Student: The target is a morphogenetic protein from Pseudomonadota, and the site mixes exposed hydrophobic side chains with charged ones. How can a binder cover the greasy parts while giving the polar groups partners?

The target sequence is MKERPVIFNSEMVRAILDGRKTQTRRTIANVGSDNCIPLQKPTKTKDGIYTHVMDAPGHGLCPFGQVGDRLWVRETWARYNIDQDAHDMAYRATTPDDWPKEGRWRPSIHMPRWASRITLEITAVRVERLNDISEEDAKAEGVKPAGDMLPDYSDTFLTPKGDFATAKVAFQRLWQSIYGVDSWNANPWVWVIEFRRVVDSAREVERG

The starting design, a 75-residue minibinder, is QINLTKEEEKSIFRLALRFVRAKKDGENAKLTESQFKKILYVLTKPATKPIKDGNLKKAKLVIKMISQTIEGYNQ

Computed backbone of the complex, before any changes:
Amino acid sequence: MKERPVIFNSEMVRAILDGRKTQTRRTIANVGSDNCIPLQKPTKTKDGIYTHVMDAPGHGLCPFGQVGDRLWVRETWARYNIDQDAHDMAYRATTPDDWPKEGRWRPSIHMPRWASRITLEITAVRVERLNDISEEDAKAEGVKPAGDMLPDYSDTFLTPKGDFATAKVAFQRLWQSIYGVDSWNANPWVWVIEFRRVVDSAREVERG
Amino acid sequence: QINLTKEEEKSIFRLALRFVRAKKDGENAKLTESQFKKILYVLTKPATKPIKDGNLKKAKLVIKMISQTIEGYNQ
Repeated sequence: MKERPVIFNSEMVRAILDGRKTQTRRTIANVGSDNCIPLQKPTKTKDGIYTHVMDAPGHGLCPFGQVGDRLWVRETWARYNIDQDAHDMAYRATTPDDWPKEGRWRPSIHMPRWASRITLEITAVRVERLNDISEEDAKAEGVKPAGDMLPDYSDTFLTPKGDFATAKVAFQRLWQSIYGVDSWNANPWVWVIEFRRVVDSAREVERG
Repeated sequence: QINLTKEEEKSIFRLALRFVRAKKDGENAKLTESQFKKILYVLTKPATKPIKDGNLKKAKLVIKMISQTIEGYNQ
């Protein structure tokens, strides 16, 4: 079992904490126009070895790991001390009610492992075209439900701009807000990583 | 005159979602006058409840959808 970092913005962290988000999609690097990915890149003296991108999980090519491996979440964070000797943490996804207006947030990429509060276990790894995402999978990506605003329309979601949409359209707008319109229109191959939130018992024992 | 079952209301709401998305994407989508009136009727209740509850942020979101529908219809 290996443990690797993963970055989520605050909205996606909230989706994880709410139990709505159980999947994440990440673009697969180095897929050729023939839909193949290198197992071994060519050198001056050796031909490359390739496999179809759909078979890539079976070759262990996912950079986030395999089933049973863990991910520790890096998110926007801060030290939040009322007492200078305390080591209290704040997280932008769950900003404390008394957070000062001038308070400074540290970027997720700078979060050390000891500050991370969310550990995920990988339960599946697969490969898909980005735009083939279903309504069900878009819900599992953690798009925000319209909720009490539309109690009679439970399959309605909010885009980042506050428009009502189906789950897939809400996910499309979310993807575009993070990676740009061109990234969605390219319809890239993506790793689909399914996960569940787990308790990090070793960290809790060491801390307490 | 507008007497819709709950299933018909859901169908009309889905039509409104498709119409608004299509217009935002620059597509040539049209509604009949009957469809337009039904959409406005269906959106009335979720527009009203947040106002009554004092949730003006949510009221603004539903009113935004009504406005988008009206703008798209007049194009």

Tutor: We can compare variants, each against the working design, meaning the best so far. All structures and binding changes here are computed, with no measurement to confirm them.

At the start, binder F13 lies against target loop residues L150, Y153 and T156, while binder L17, L61, V62 and M65 gather around target F164. Binder K24 and K64 form salt bridges with target D163, and binder D25 pairs with target R173.

Student: What does the first trial, K58S in helix 3, do?

Tutor: Predicted binding is about the same. Like lysine, serine touches target M149, and it adds a hydrogen bond to that residue's backbone. Elsewhere, binder R14 gains a salt bridge to target E135, but binder K64 and Q68 lose hydrogen bonds, so the changes may cancel. The starting design stays.

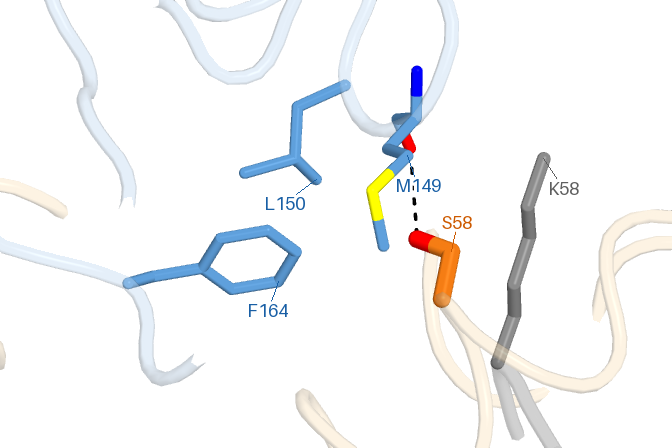
K58S is shown near target M149, L150 and F164, with the old side chain gray, the new one orange and target residues blue. Only one of the repeated predictions is pictured each time, with dashes for its possible hydrogen bonds; only those that persist from model to model count as bonds in the text.

Student: How about K10V+K58L, in helices 1 and 3?

Tutor: This is a far poorer predicted binder. The lysines rest against target Y153 and M149, respectively, and the variant cannot be placed reliably on the target. Hydrophobic neighbours alone seem a poor guide to substitution, though neither change can be blamed individually.

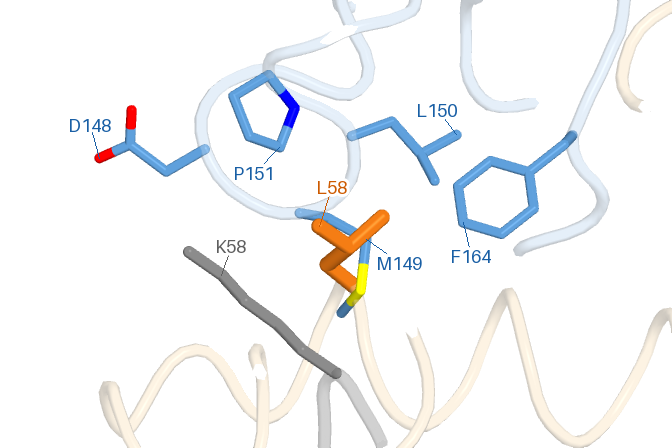
K58L is overlaid on the earlier pose, near target D148, M149 and F164.

Student: And F13Y, in helix 1?

Tutor: The predicted effect is strongly negative, and no dependable complex emerges. Phenylalanine fits among target L150, Y153 and T156. Tyrosine adds only a hydroxyl, which may lack either room or a hydrogen-bond partner there.

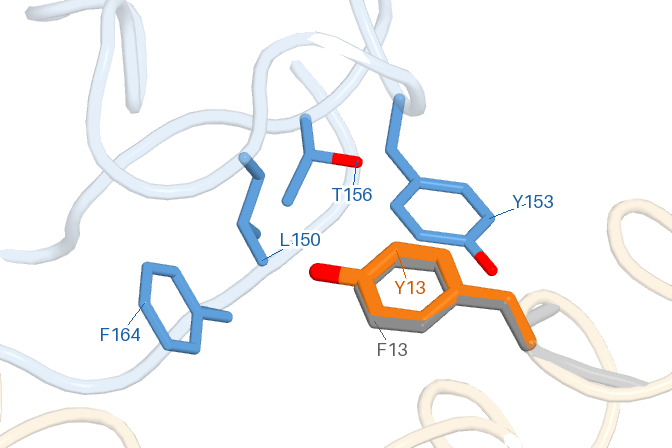
F13Y is overlaid on the earlier pose, near target L150, Y153 and T156.

Student: What happens a helical turn along, with L17Y?

Tutor: Predicted binding is greatly reduced. Leucine nestles against target F164 and A165, where a longer, rigid ring may not fit. That is an inference, since the variant's placement is uncertain.

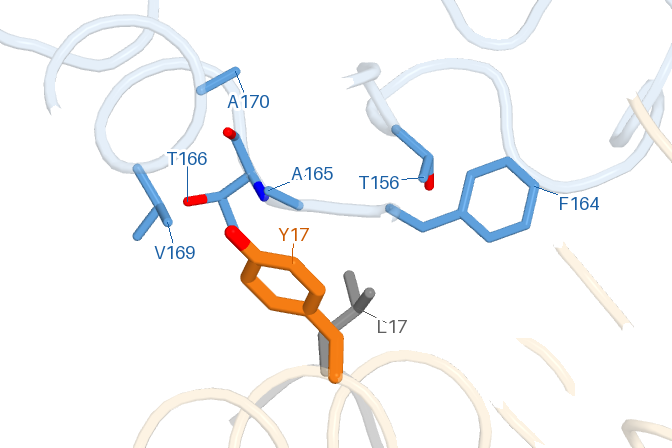
L17Y is overlaid on the earlier pose, near target F164, A165 and T166.

Student: How does K45Y+K64T fare?

Tutor: It is a much poorer predicted binder, with no trustworthy pose. Binder K45, in helix 2, has no steady target contact, whereas K64, in helix 3, reaches target D163 and the backbone of K161. Short, neutral threonine cannot keep the salt bridge, a plausible cost, although the tyrosine may also contribute.

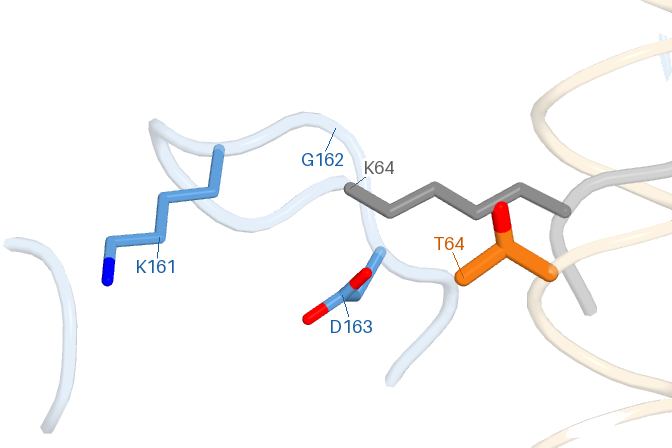
K64T is shown with target K161, G162 and D163.

Student: What about R21H+K64R?

Tutor: Predicted binding is improved, and this becomes the working design. In helix 1, R21 simply leans on target V169. Histidine keeps that contact, adds target A165, and hydrogen-bonds to target R173 and the F164 backbone. Binder R64 preserves the lysine's interactions and also bonds to the backbone of target G162.

A compact, largely neutral ring may suit the neighbourhood of a target arginine, while the broad tip of R64 offers more hydrogen-bond donors. The credit belongs to the pair.

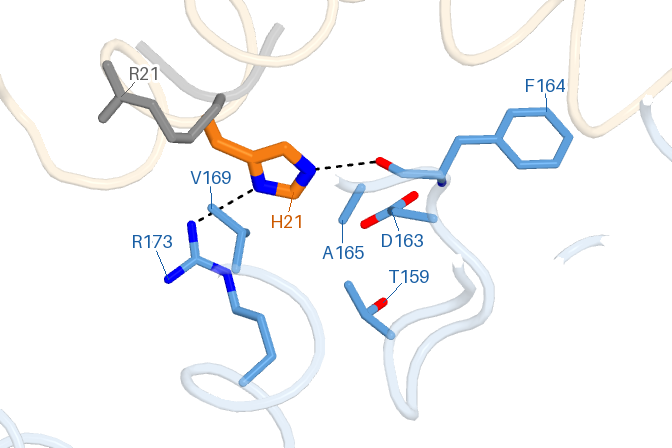
R21H is shown with target F164, A165, V169 and R173.

Student: From there, what does H21V+L61R do?

Tutor: The predicted effect is large and negative, leaving no reliable pose. Valine cannot make histidine's side-chain hydrogen bonds, and arginine puts a charge where L61, in helix 3, meets target M149 and F164. Either could be costly.

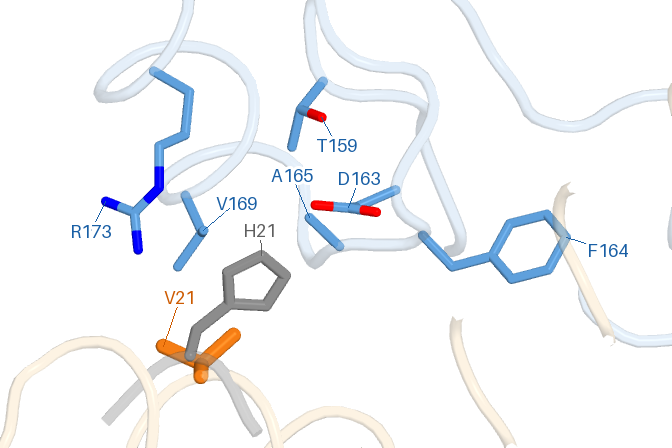
H21V is shown with target F164, V169 and R173.

Student: And L17H+D25L, both in helix 1?

Tutor: Predicted binding is sharply reduced, and the binder's position becomes uncertain. Polar histidine replaces a leucine lying against target F164, A165 and T166, while D25L removes the charge that pairs with target R173. Both look like chemical mismatches, but this trial cannot separate them.

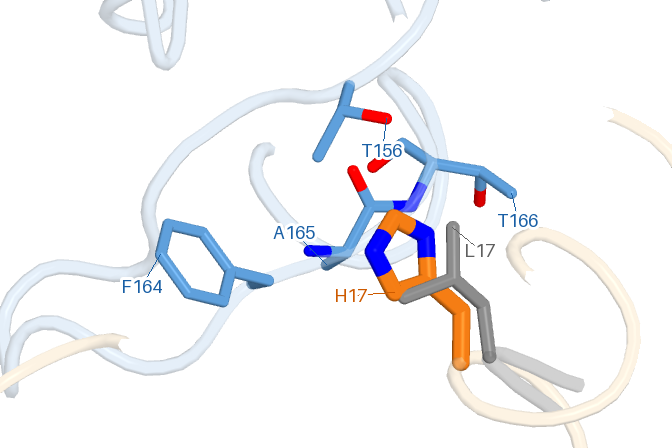
L17H is shown with target F164, A165 and T166.

Student: What does K58S do in this working design?

Tutor: The predicted effect is again about neutral, so lysine stays. A hydrogen bond to the target backbone moves from D148 to M149, while binder R64 loses its bonds to the backbone of target K161 and G162.

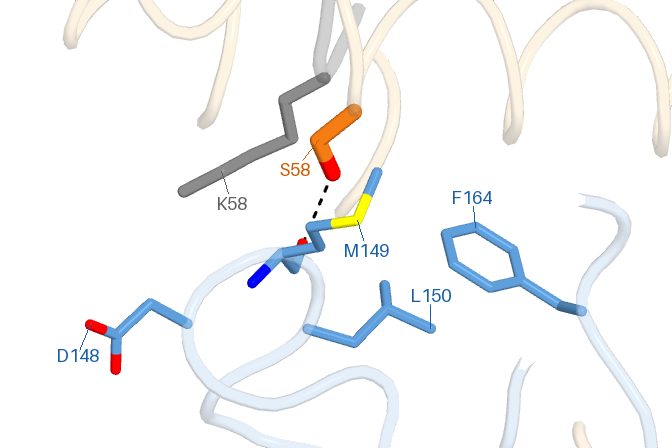
K58S is shown with target D148, M149 and L150.

Student: How about P50L, in helix 2?

Tutor: It gives a better predicted binder and is carried forward. Proline has no lasting contact, whereas leucine reaches target M149, probably covering more of that greasy side chain. Leucine also generally suits helices better. Meanwhile, binder K58 trades its backbone hydrogen bond with target D148 for a salt bridge.

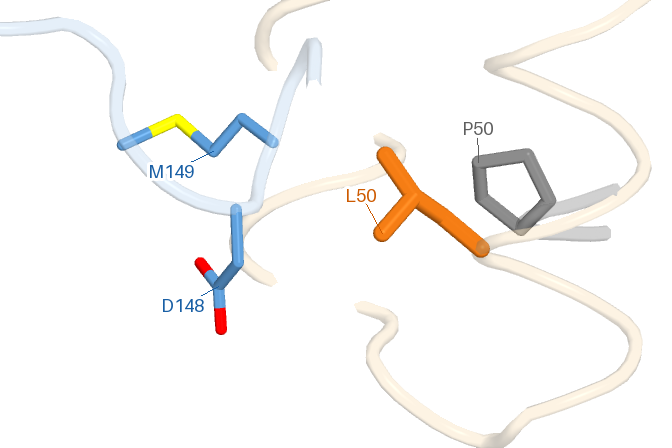
P50L is shown with target D148 and M149.

Student: What comes of P46A+K58S?

Tutor: The predicted effect is positive, and both join the working design. In helix 2, P46 rests on target L150, while alanine only grazes Y153. Serine exchanges lysine's salt bridge and packing for a hydrogen bond to the target M149 backbone.

Elsewhere, binder R14, L17 and D25 gain contacts with target E135, T166 and Q172, respectively, while binder L50 and L61 leave target M149 and binder F13 leaves target T156. The binder may be settling differently. Since K58S alone is neutral in earlier designs, it is tempting to credit alanine, but no variant isolates it.

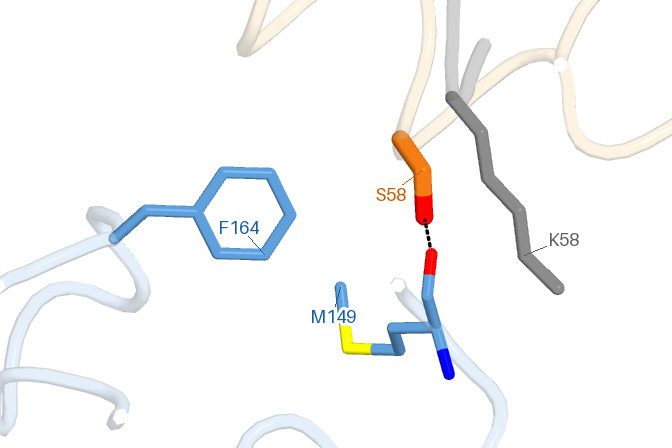
K58S is shown with target M149 and F164, the old binder overlaid on the new pose.

Student: And D25Q+L50R?

Tutor: Predicted binding is reduced. Binder D25 has a hydrogen bond to target Q172 and a salt bridge to R173, but glutamine merely brushes them. Arginine keeps leucine's current contact with target L150 and pairs with D152, yet binder K49 loses its own bridge to that aspartate. The new bridge may therefore just replace an existing one.

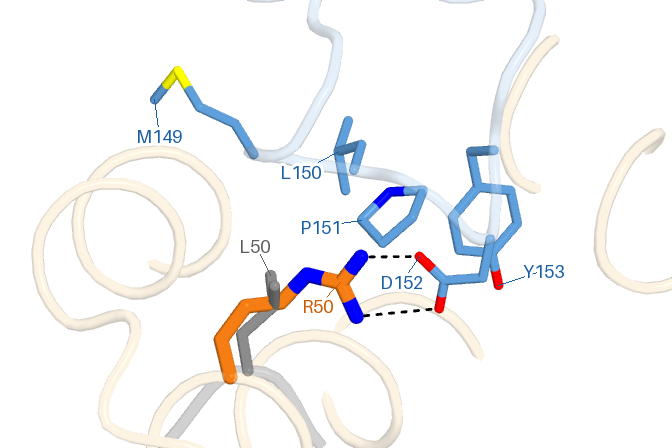
L50R is shown with target L150, D152 and Y153.

Student: What does L17T+S58M do?

Tutor: It makes a poorer predicted binder. The smaller threonine keeps target F164 but loses A165 and T166. Methionine lies against target M149 and F164, giving up serine's hydrogen bond, and the bridge from binder R14 to target E135 also disappears. The added contacts apparently fail to repay these losses.

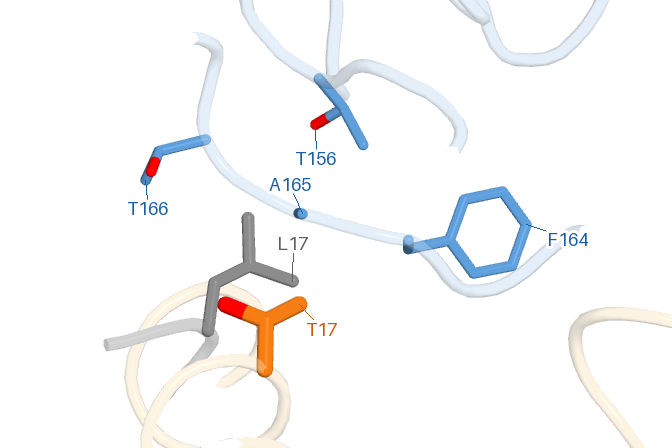
L17T is shown with target F164, A165 and T166.

Student: How does L50W compare?

Tutor: Its predicted effect is negative, so leucine stays. Tryptophan retains target L150 and adds Y153, while binder K49 stops resting against target D152. The ring may crowd this loop, but the contacts do not clearly explain the result.

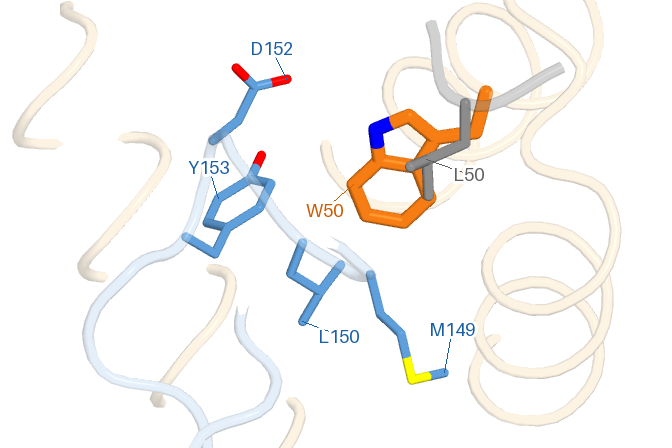
L50W is shown with target L150, D152 and Y153.

Student: What about K10Q+K24L, in helix 1?

Tutor: Predicted binding is essentially unchanged, and neither is kept. Glutamine stays against target Y153 and adds a hydrogen bond to the D152 backbone. Leucine loses the salt bridge to target D163 and only skims R173. Gain and loss may balance, or both may be small.

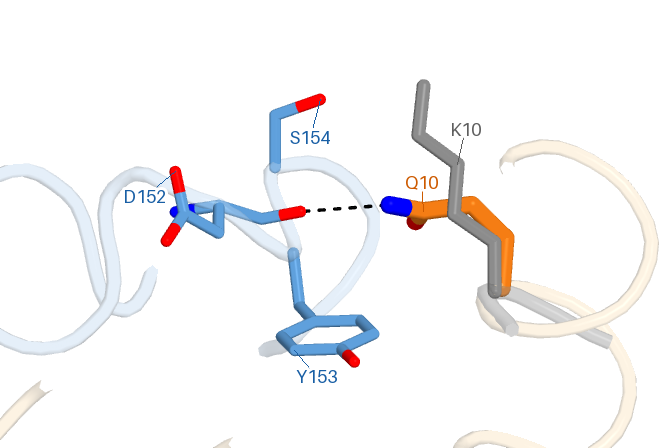
K10Q is shown with target D152, Y153 and S154.

Student: And E9F+R14V, in the same helix?

Tutor: The predicted effect is roughly neutral, and the working design stands. Either residue at binder position 9 scarcely reaches target Y153. Valine gives up arginine's salt bridges to target E135 and D155 and its bond to the D155 backbone. Such pairings may be worth little when water competes for them, though compensation elsewhere is possible.

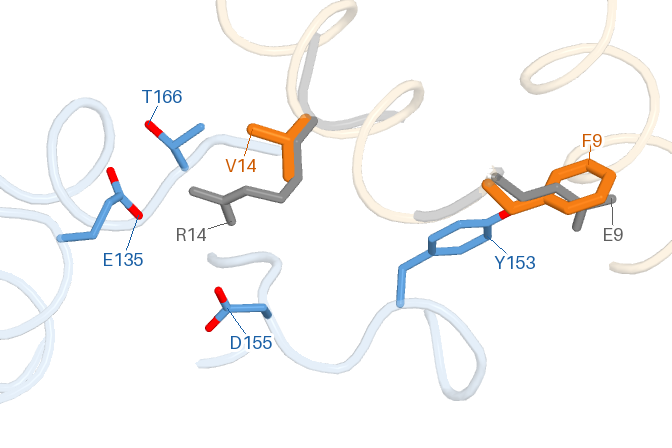
E9F+R14V is shown with target E135, Y153, D155 and T166.

Student: Which design comes out best overall?

Tutor: The one carrying R21H+P46A+P50L+K58S+K64R, a far better predicted binder than the start.

Its sequence is QINLTKEEEKSIFRLALRFVHAKKDGENAKLTESQFKKILYVLTKAATKLIKDGNLKSAKLVIRMISQTIEGYNQ

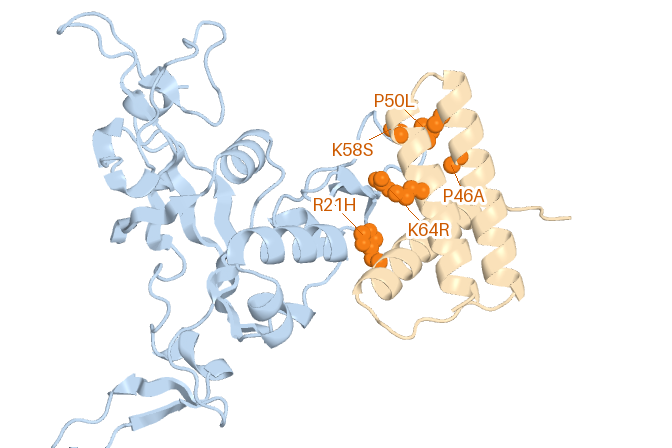
The whole final complex is shown with the target pale blue, the binder pale orange and side chains that differ from the start as orange spheres.

Student: So what does this target want from a binder?

Tutor: The predictions favor a closely fitted hydrophobic centre: binder F13 against target L150 and Y153, and aliphatic L17, L61 and V62 around target F164. Beside the target's M149 and L150, they favor leucine at binder position 50 over proline or tryptophan, with small residues at 46 and 58 as a pair.

Around that centre, they favor matched polar groups: binder H21 bonding to target R173 and the F164 backbone, together with binder R64 facing target D163, and an acidic residue at 25 facing target R173. Binder positions 9, 10, 14 and 24 appear more forgiving in some combinations.

The clearest things to avoid are tyrosine at 13 or 17 and tryptophan at 50. Paired substitutions also caution, less directly, against polar residues at 17, a charge at 61, and removing the polar interactions at 21, 25 or 64.